User: How can a small protein hold on to a largely helical surface where nonpolar side chains lie among charged ones? The target is 2-oxo-4-hydroxy-4-carboxy-5-ureidoimidazoline decarboxylase, and the design is an 87-residue minibinder.

Target sequence: MTLDEFNLAPPETAAAMLLACAAIPEWSWDIIAARPFASADSLIEYAGALALRWRAKQVSNALARHPRIGERPVGHGADAGHSRREQSAVDPADARLAADLLEGNRRYEQRFGQVFLIHAAGRGGHDILARLRQRLEHSPEQEQRETALQLRKIALSRLQQELAPC

Starting binder: MDIQIAPDARLTGTYYRRRNDDADDPDLRFRIIYVVRLFRGGRVSEFEDEFAALGESDAAIRERAKLFIRLAKALFIQEYLDDLARQ

The predicted pose of the binder on its target:
Amino acid sequence: MTLDEFNLAPPETAAAMLLACAAIPEWSWDIIAARPFASADSLIEYAGALALRWRAKQVSNALARHPRIGERPVGHGADAGHSRREQSAVDPADARLAADLLEGNRRYEQRFGQVFLIHAAGRGGHDILARLRQRLEHSPEQEQRETALQLRKIALSRLQQELAPC
Amino acid sequence: MDIQIAPDARLTGTYYRRRNDDADDPDLRFRIIYVVRLFRGGRVSEFEDEFAALGESDAAIRERAKLFIRLAKALFIQEYLDDLARQ
């Protein structure tokens, strides 16, 4: 979707795109209410500023829809397409890495009560595993802040991809 | 606010006020909680969140709650379609 198309889209069409970036209805609507944007950069900057104020409940709601690292996302929606791109660094044929990620995700979810979330762009699967293990040492408060930061990074990366010209 | 989206899938949406006893400003004395549920077979998925009613009329509050319920329903419709693709 080009910036011009986004600025002119029916609100619910624009909302569907934004919800695929982060499943946070209030965030999506606040961005739509600020249309039109003069540039893609101004849209992304505004969306990022709003995302700094996400409440813990909003982050938790969005996490409930995120797949675990190493799971295969399925479906035809934009959210599933983003998830497939984000999982591309994890080689499913590396059985040891897959097993270690599965165990790490289990421990993480047992400790924090949420899925492990990381902006994986440019990271290899072993780097992701190392980050997962490092974050298991966080306090609940530290991990909540880190999770919100990672969700913001993911959401803005997805938004940038949705607005890229051909 | 109930929608049958398939023979095996039903969406419900509702909202209500919750008093904010810690608010000093009368315009911030309550929050609107909205809840969307997806019933699928014997399973229930839930989306719940809130917004502040900052001096808004009852009509404006109702329209915002309906909007947010509609957006949360769209999330569940996509979840339902994704689950069908897995089956």

Expert: It has to make up for the water it displaces with a fit in both shape and chemistry. All structures and outcomes here are model predictions, not experimental results. Each mutant is compared with the working design, the best binder up to that point.

User: True or false: with E to L at position 79, the binder no longer binds as well as the starting design.

Expert: True, it is predicted to bind far less well. E79, on the binder's helix, forms a salt bridge with target R65. Leucine cannot pair with that charge, which may be why the mutant has no reliable placement. E79 stays.

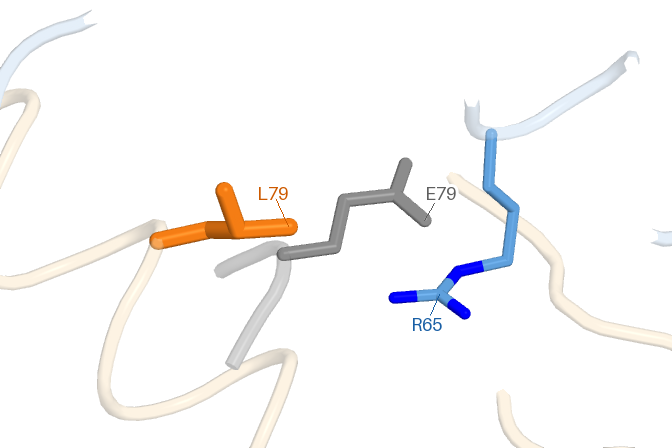
E to L at position 79 beside target R65, with the old side chain gray, the new one orange and target residues blue. In every panel, a dashed line is a polar contact in that particular model; only those that persist from model to model count as bonds in the text.

User: Evaluate E to F at position 48: better binder, worse binder, or equivalent?

Expert: Worse, by prediction. E48, on the binder's fourth strand, makes a backbone hydrogen bond with target N61. With phenylalanine, the binding geometry becomes uncertain. That bond need not depend on the side chain, so it does not readily explain the loss.

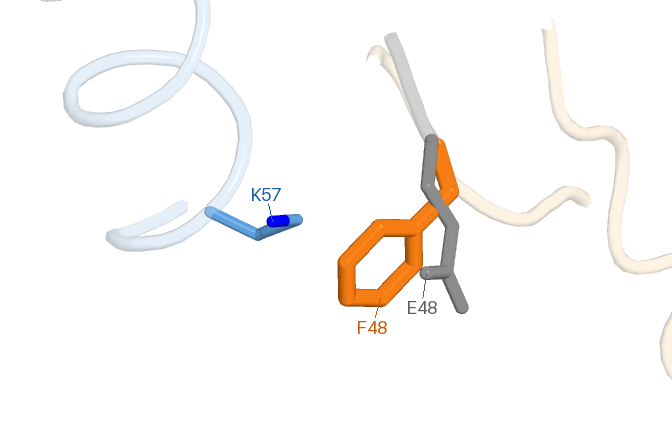
E to F at position 48, with target K57.

User: True or false: E to Y at position 48 would outperform the working design.

Expert: False, it is expected to underperform. Tyrosine adds a hydroxyl to the ring, but there is still no dependable complex in which to look for the bond to target N61.

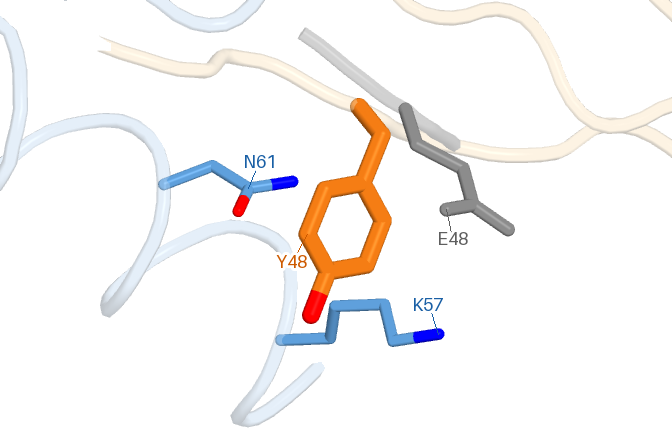
E to Y at position 48, with target K57 and N61.

User: For E to L at position 48, which way does binding move?

Expert: Steeply downward in the prediction, again with no settled arrangement. All three replacements remove a negative charge and add nonpolar surface, so glutamate may simply suit these polar surroundings better. E48 is kept.

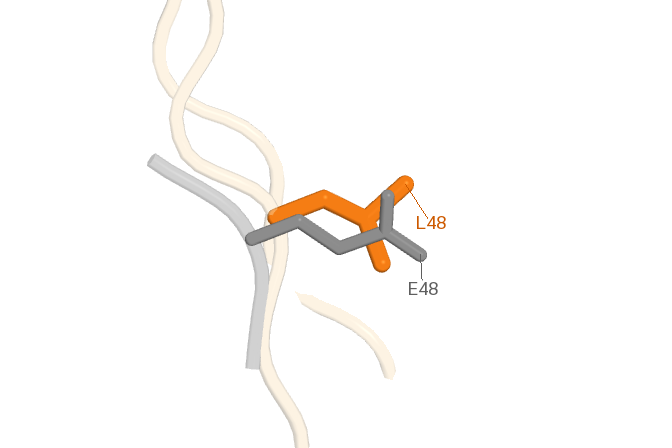
E to L at position 48, with the mutant laid onto the earlier design's pose.

User: True or false: D to R at position 82 weakens binding.

Expert: False; predicted binding improves. D82 on the binder's helix sits near another negative charge, target D79. Arginine forms a salt bridge there, plausibly turning repulsion into attraction, although binder F68 loses contact with target P25. R82 joins the working design.

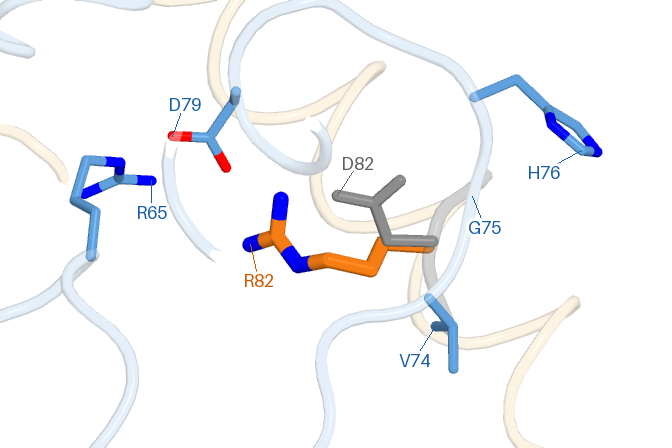
D to R at position 82, with target R65, V74, G75, H76 and D79.

User: Is F to R at position 68 better, worse, or equivalent?

Expert: Far worse, as modelled. F68 on the binder's helix rests against target E26 and W29. Arginine could in principle pair with that glutamate, but no trustworthy complex emerges. Losing the ring beside the tryptophan is a likely cost.

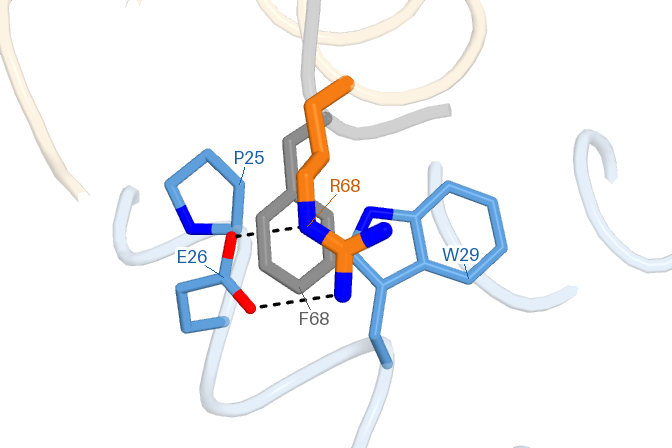
F to R at position 68, with target P25, E26 and W29.

User: Would F to I at position 68 outperform the working design?

Expert: No, it is predicted to fall far short, and its position on the target is unclear. Being nonpolar is apparently not enough: a branched side chain may fit target E26 and W29 less well than a flat ring. F68 stays.

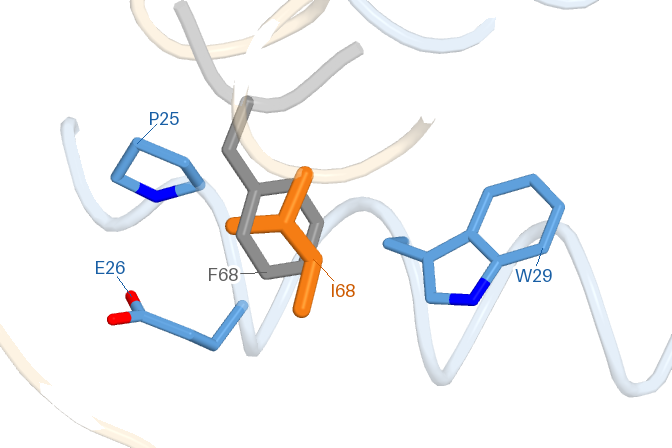
F to I at position 68, with target P25, E26 and W29.

User: Give the direction of any change for L to F at position 75.

Expert: Downward: computed binding deteriorates sharply. L75 on the binder's helix nestles among target L19, A23, P25 and R65. The mutant cannot be placed with confidence, suggesting that the ring is too bulky for this space.

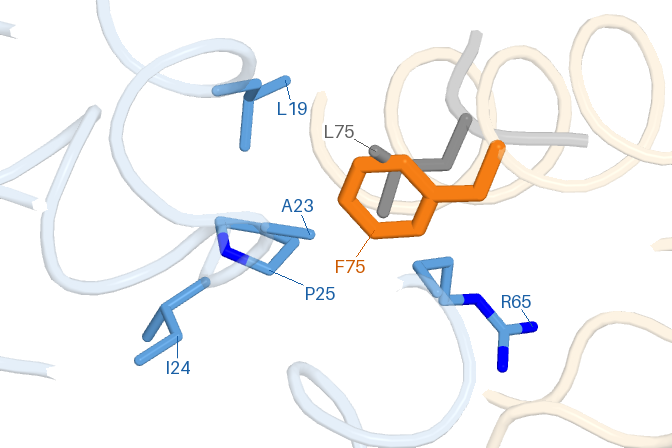
L to F at position 75, with target L19, A23, I24, P25 and R65.

User: True or false: with R to K at position 86, the binder no longer binds as well.

Expert: False; it is predicted to bind about as well. R86 on the binder's helix touches target V74, while lysine finds no lasting partner. That contact seems to matter little, and the working design retains R86.

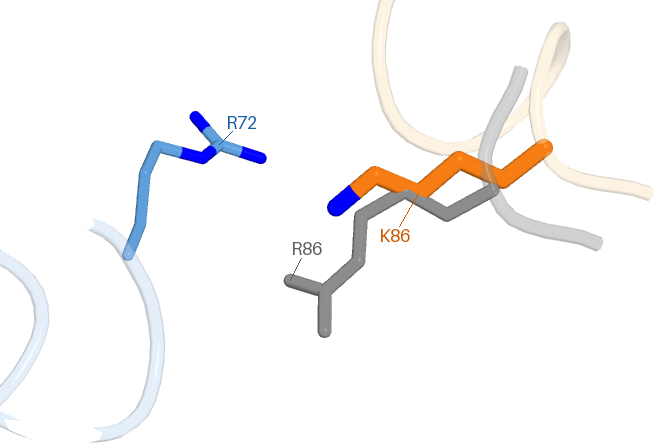
R to K at position 86 near target R72, with the old binder laid onto the new pose.

User: Evaluate L to E at position 67.

Expert: A better binder, by prediction. Both side chains lie against target W29 from the binder's helix, and binder R64 now touches that ring too. Glutamate may preserve the packing through its methylene groups while offering water a charged tip. E67 is carried forward with R82.

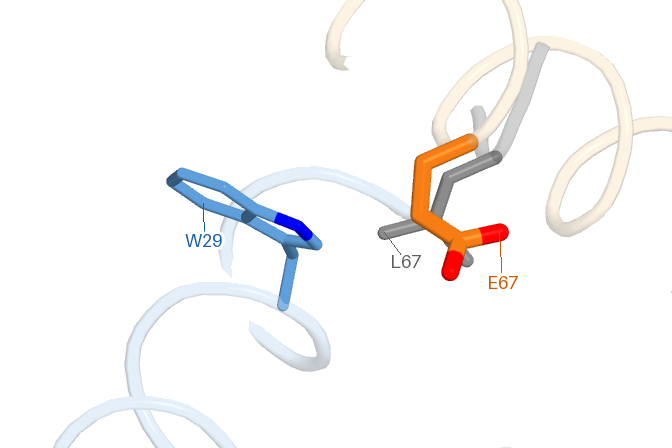
L to E at position 67, with target W29.

User: True or false: on this updated design, L to F at position 75 would come out ahead.

Expert: False, it is again expected to underperform badly. Leucine's contacts with target L19, A23, P25 and R65 give way to an uncertain complex, consistent with the same crowding.

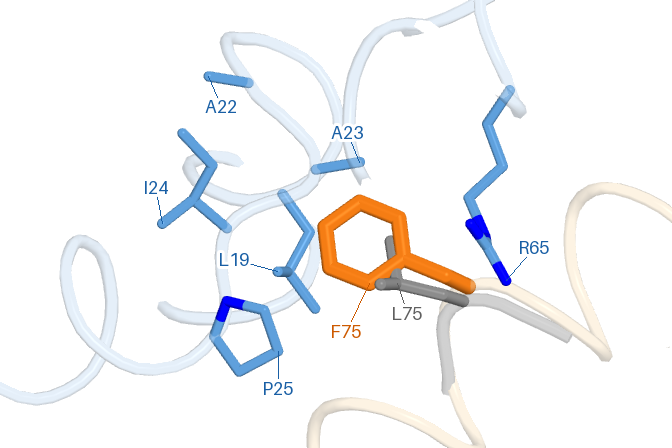
L to F at position 75, laid onto the earlier design's pose, with target L19, A22, A23, I24, P25 and R65.

User: Which way does E to S at position 50 shift binding?

Expert: No clear shift is predicted. In the working design, E50 on the fourth strand only grazes target E26 and R55. Serine makes a backbone hydrogen bond with target R55, but binder R31 now lies near that same positive charge. The effects may cancel, and E50 stays.

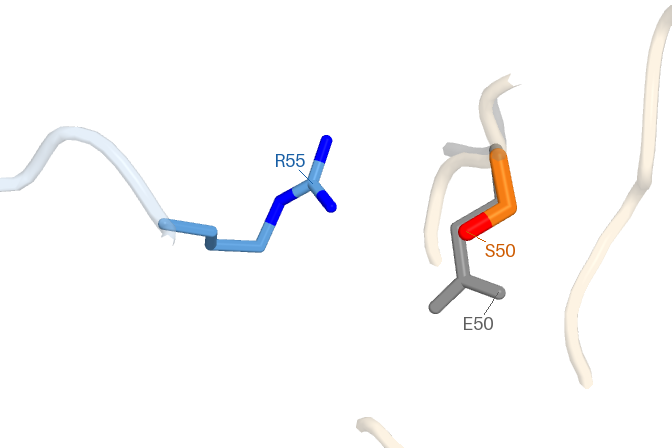
E to S at position 50, with target R55.

User: True or false: F to S at position 68 binds less well than the working design.

Expert: True, modelled binding is weaker. Serine hydrogen bonds to target E26, and binder Y34 and D49 gain hydrogen bonds to target E26 and Q58, respectively. However, binder positions 64 and 68 both lose contact with target W29. The new bonds may soften the loss, but every replacement here points to the value of the ring.

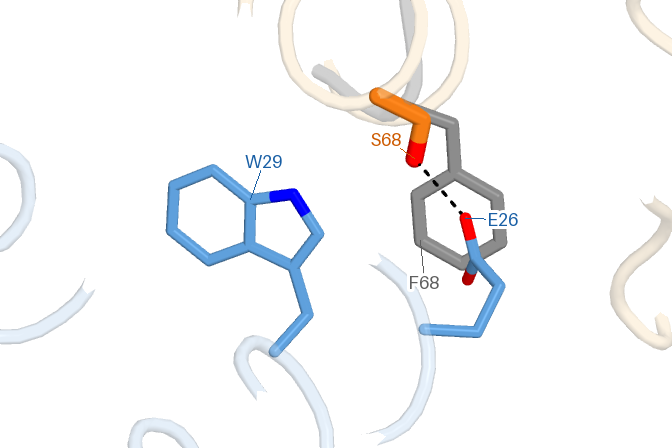
F to S at position 68, with target E26 and W29.

User: F to L at position 76: better, worse, or equivalent?

Expert: Roughly equivalent in the prediction. F76 on the binder's helix leans on target R65, which leucine only brushes. Binder E46 gains a backbone hydrogen bond with that arginine, perhaps compensating. F76 remains.

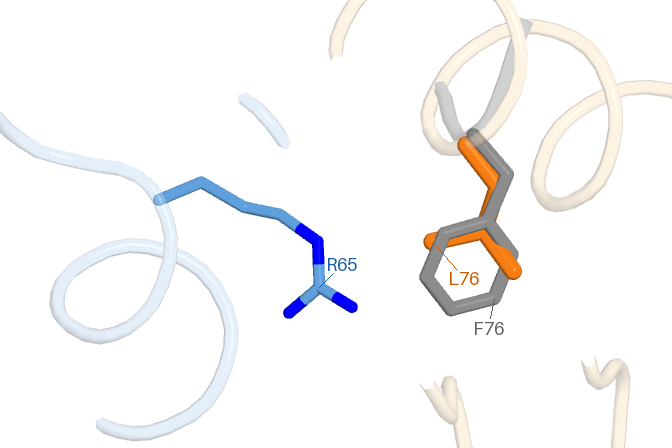
F to L at position 76, with target R65.

User: True or false: F to D at position 47 would outperform the working design.

Expert: False, its predicted binding is far poorer. F47 reaches from the binder's fourth strand to target P25, N61 and R65, whereas the mutant has no convincing bound arrangement. A short, charged side chain probably cannot cover the same surface, even with an arginine nearby.

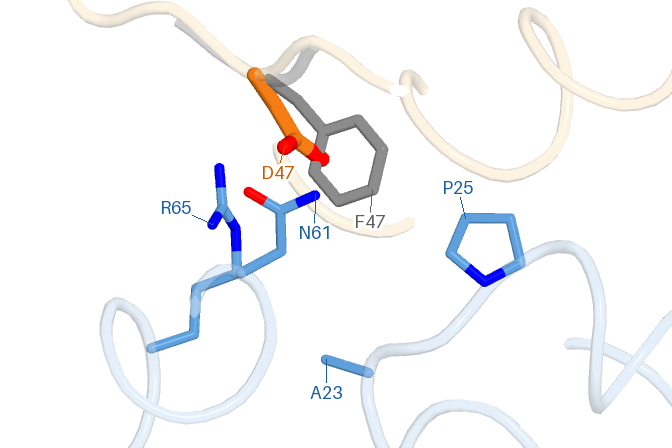
F to D at position 47, laid onto the earlier design's pose, with target A23, P25, N61 and R65.

User: Indicate the direction for L to A at position 71.

Expert: Strongly downward, as computed. L71 on the binder's helix spans target L19 and P25, but alanine reaches only the proline. That likely leaves a gap in the nonpolar packing. L71 stays.

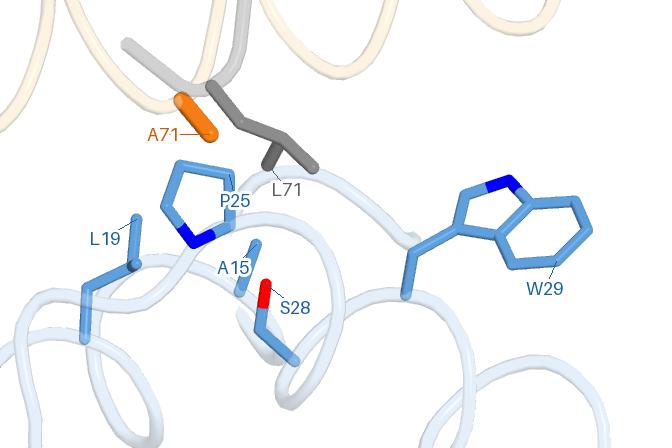
L to A at position 71, with target A15, L19, P25, S28 and W29.

User: True or false: with L to I at position 75, the binder no longer binds as well.

Expert: False; it is predicted to bind better. Isoleucine meets the same target residues, L19, A23, P25 and R65. Elsewhere, binder Q78 gains a hydrogen bond to the backbone of target A16, while binder R64 leaves target W29. Different branching at the same size may seat the helix more favorably. I75 is kept.

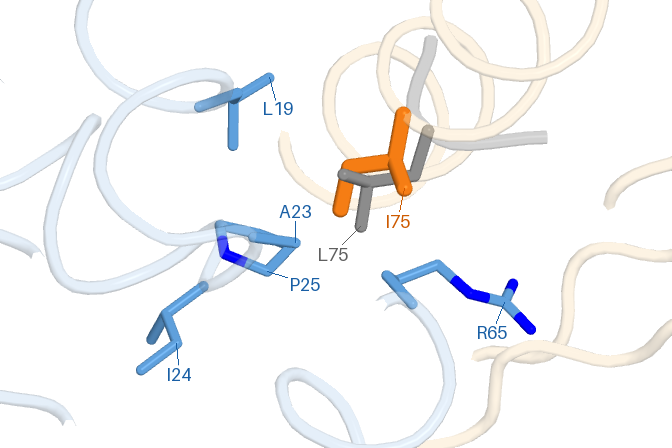
L to I at position 75, with target L19, A23, I24, P25 and R65.

User: Which design is best overall?

Expert: The one combining D to R at position 82, L to E at position 67 and L to I at position 75. It is predicted to bind far better than the start, with a confidently modelled interface. In that model, binder R64 forms a salt bridge with target E26, while the bridge from binder R82 to target D79 is not evident.

Final binder: MDIQIAPDARLTGTYYRRRNDDADDPDLRFRIIYVVRLFRGGRVSEFEDEFAALGESDAAIRERAKEFIRLAKAIFIQEYLRDLARQ

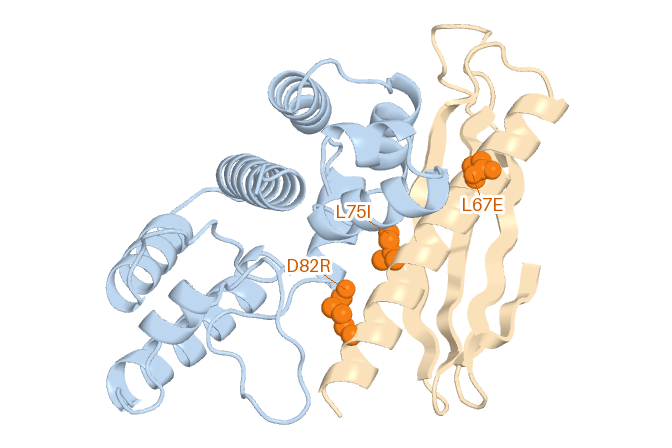
The whole final complex, with the target pale blue, the binder pale orange and side chains that differ from the start as orange spheres.

User: What does this target want from a binder?

Expert: The predictions favor closely fitted nonpolar side chains over target L19, A23, P25 and W29. On the binder, that means phenylalanine at 47 and 68, leucine at 71 and isoleucine at 75.

Around them, they favor charged binder residues: E79 to pair with target R65, E48 where the strand meets target N61, E67 beside target W29, and arginine over aspartate at 82, near target D79. Binder positions 50, 76 and 86 each tolerate the one replacement tried.

The predictions argue against a bulky ring at 75, a shortened side chain at 71, losing the ring at 47 or 68, and trading glutamate at 48 or 79 for a hydrophobic residue.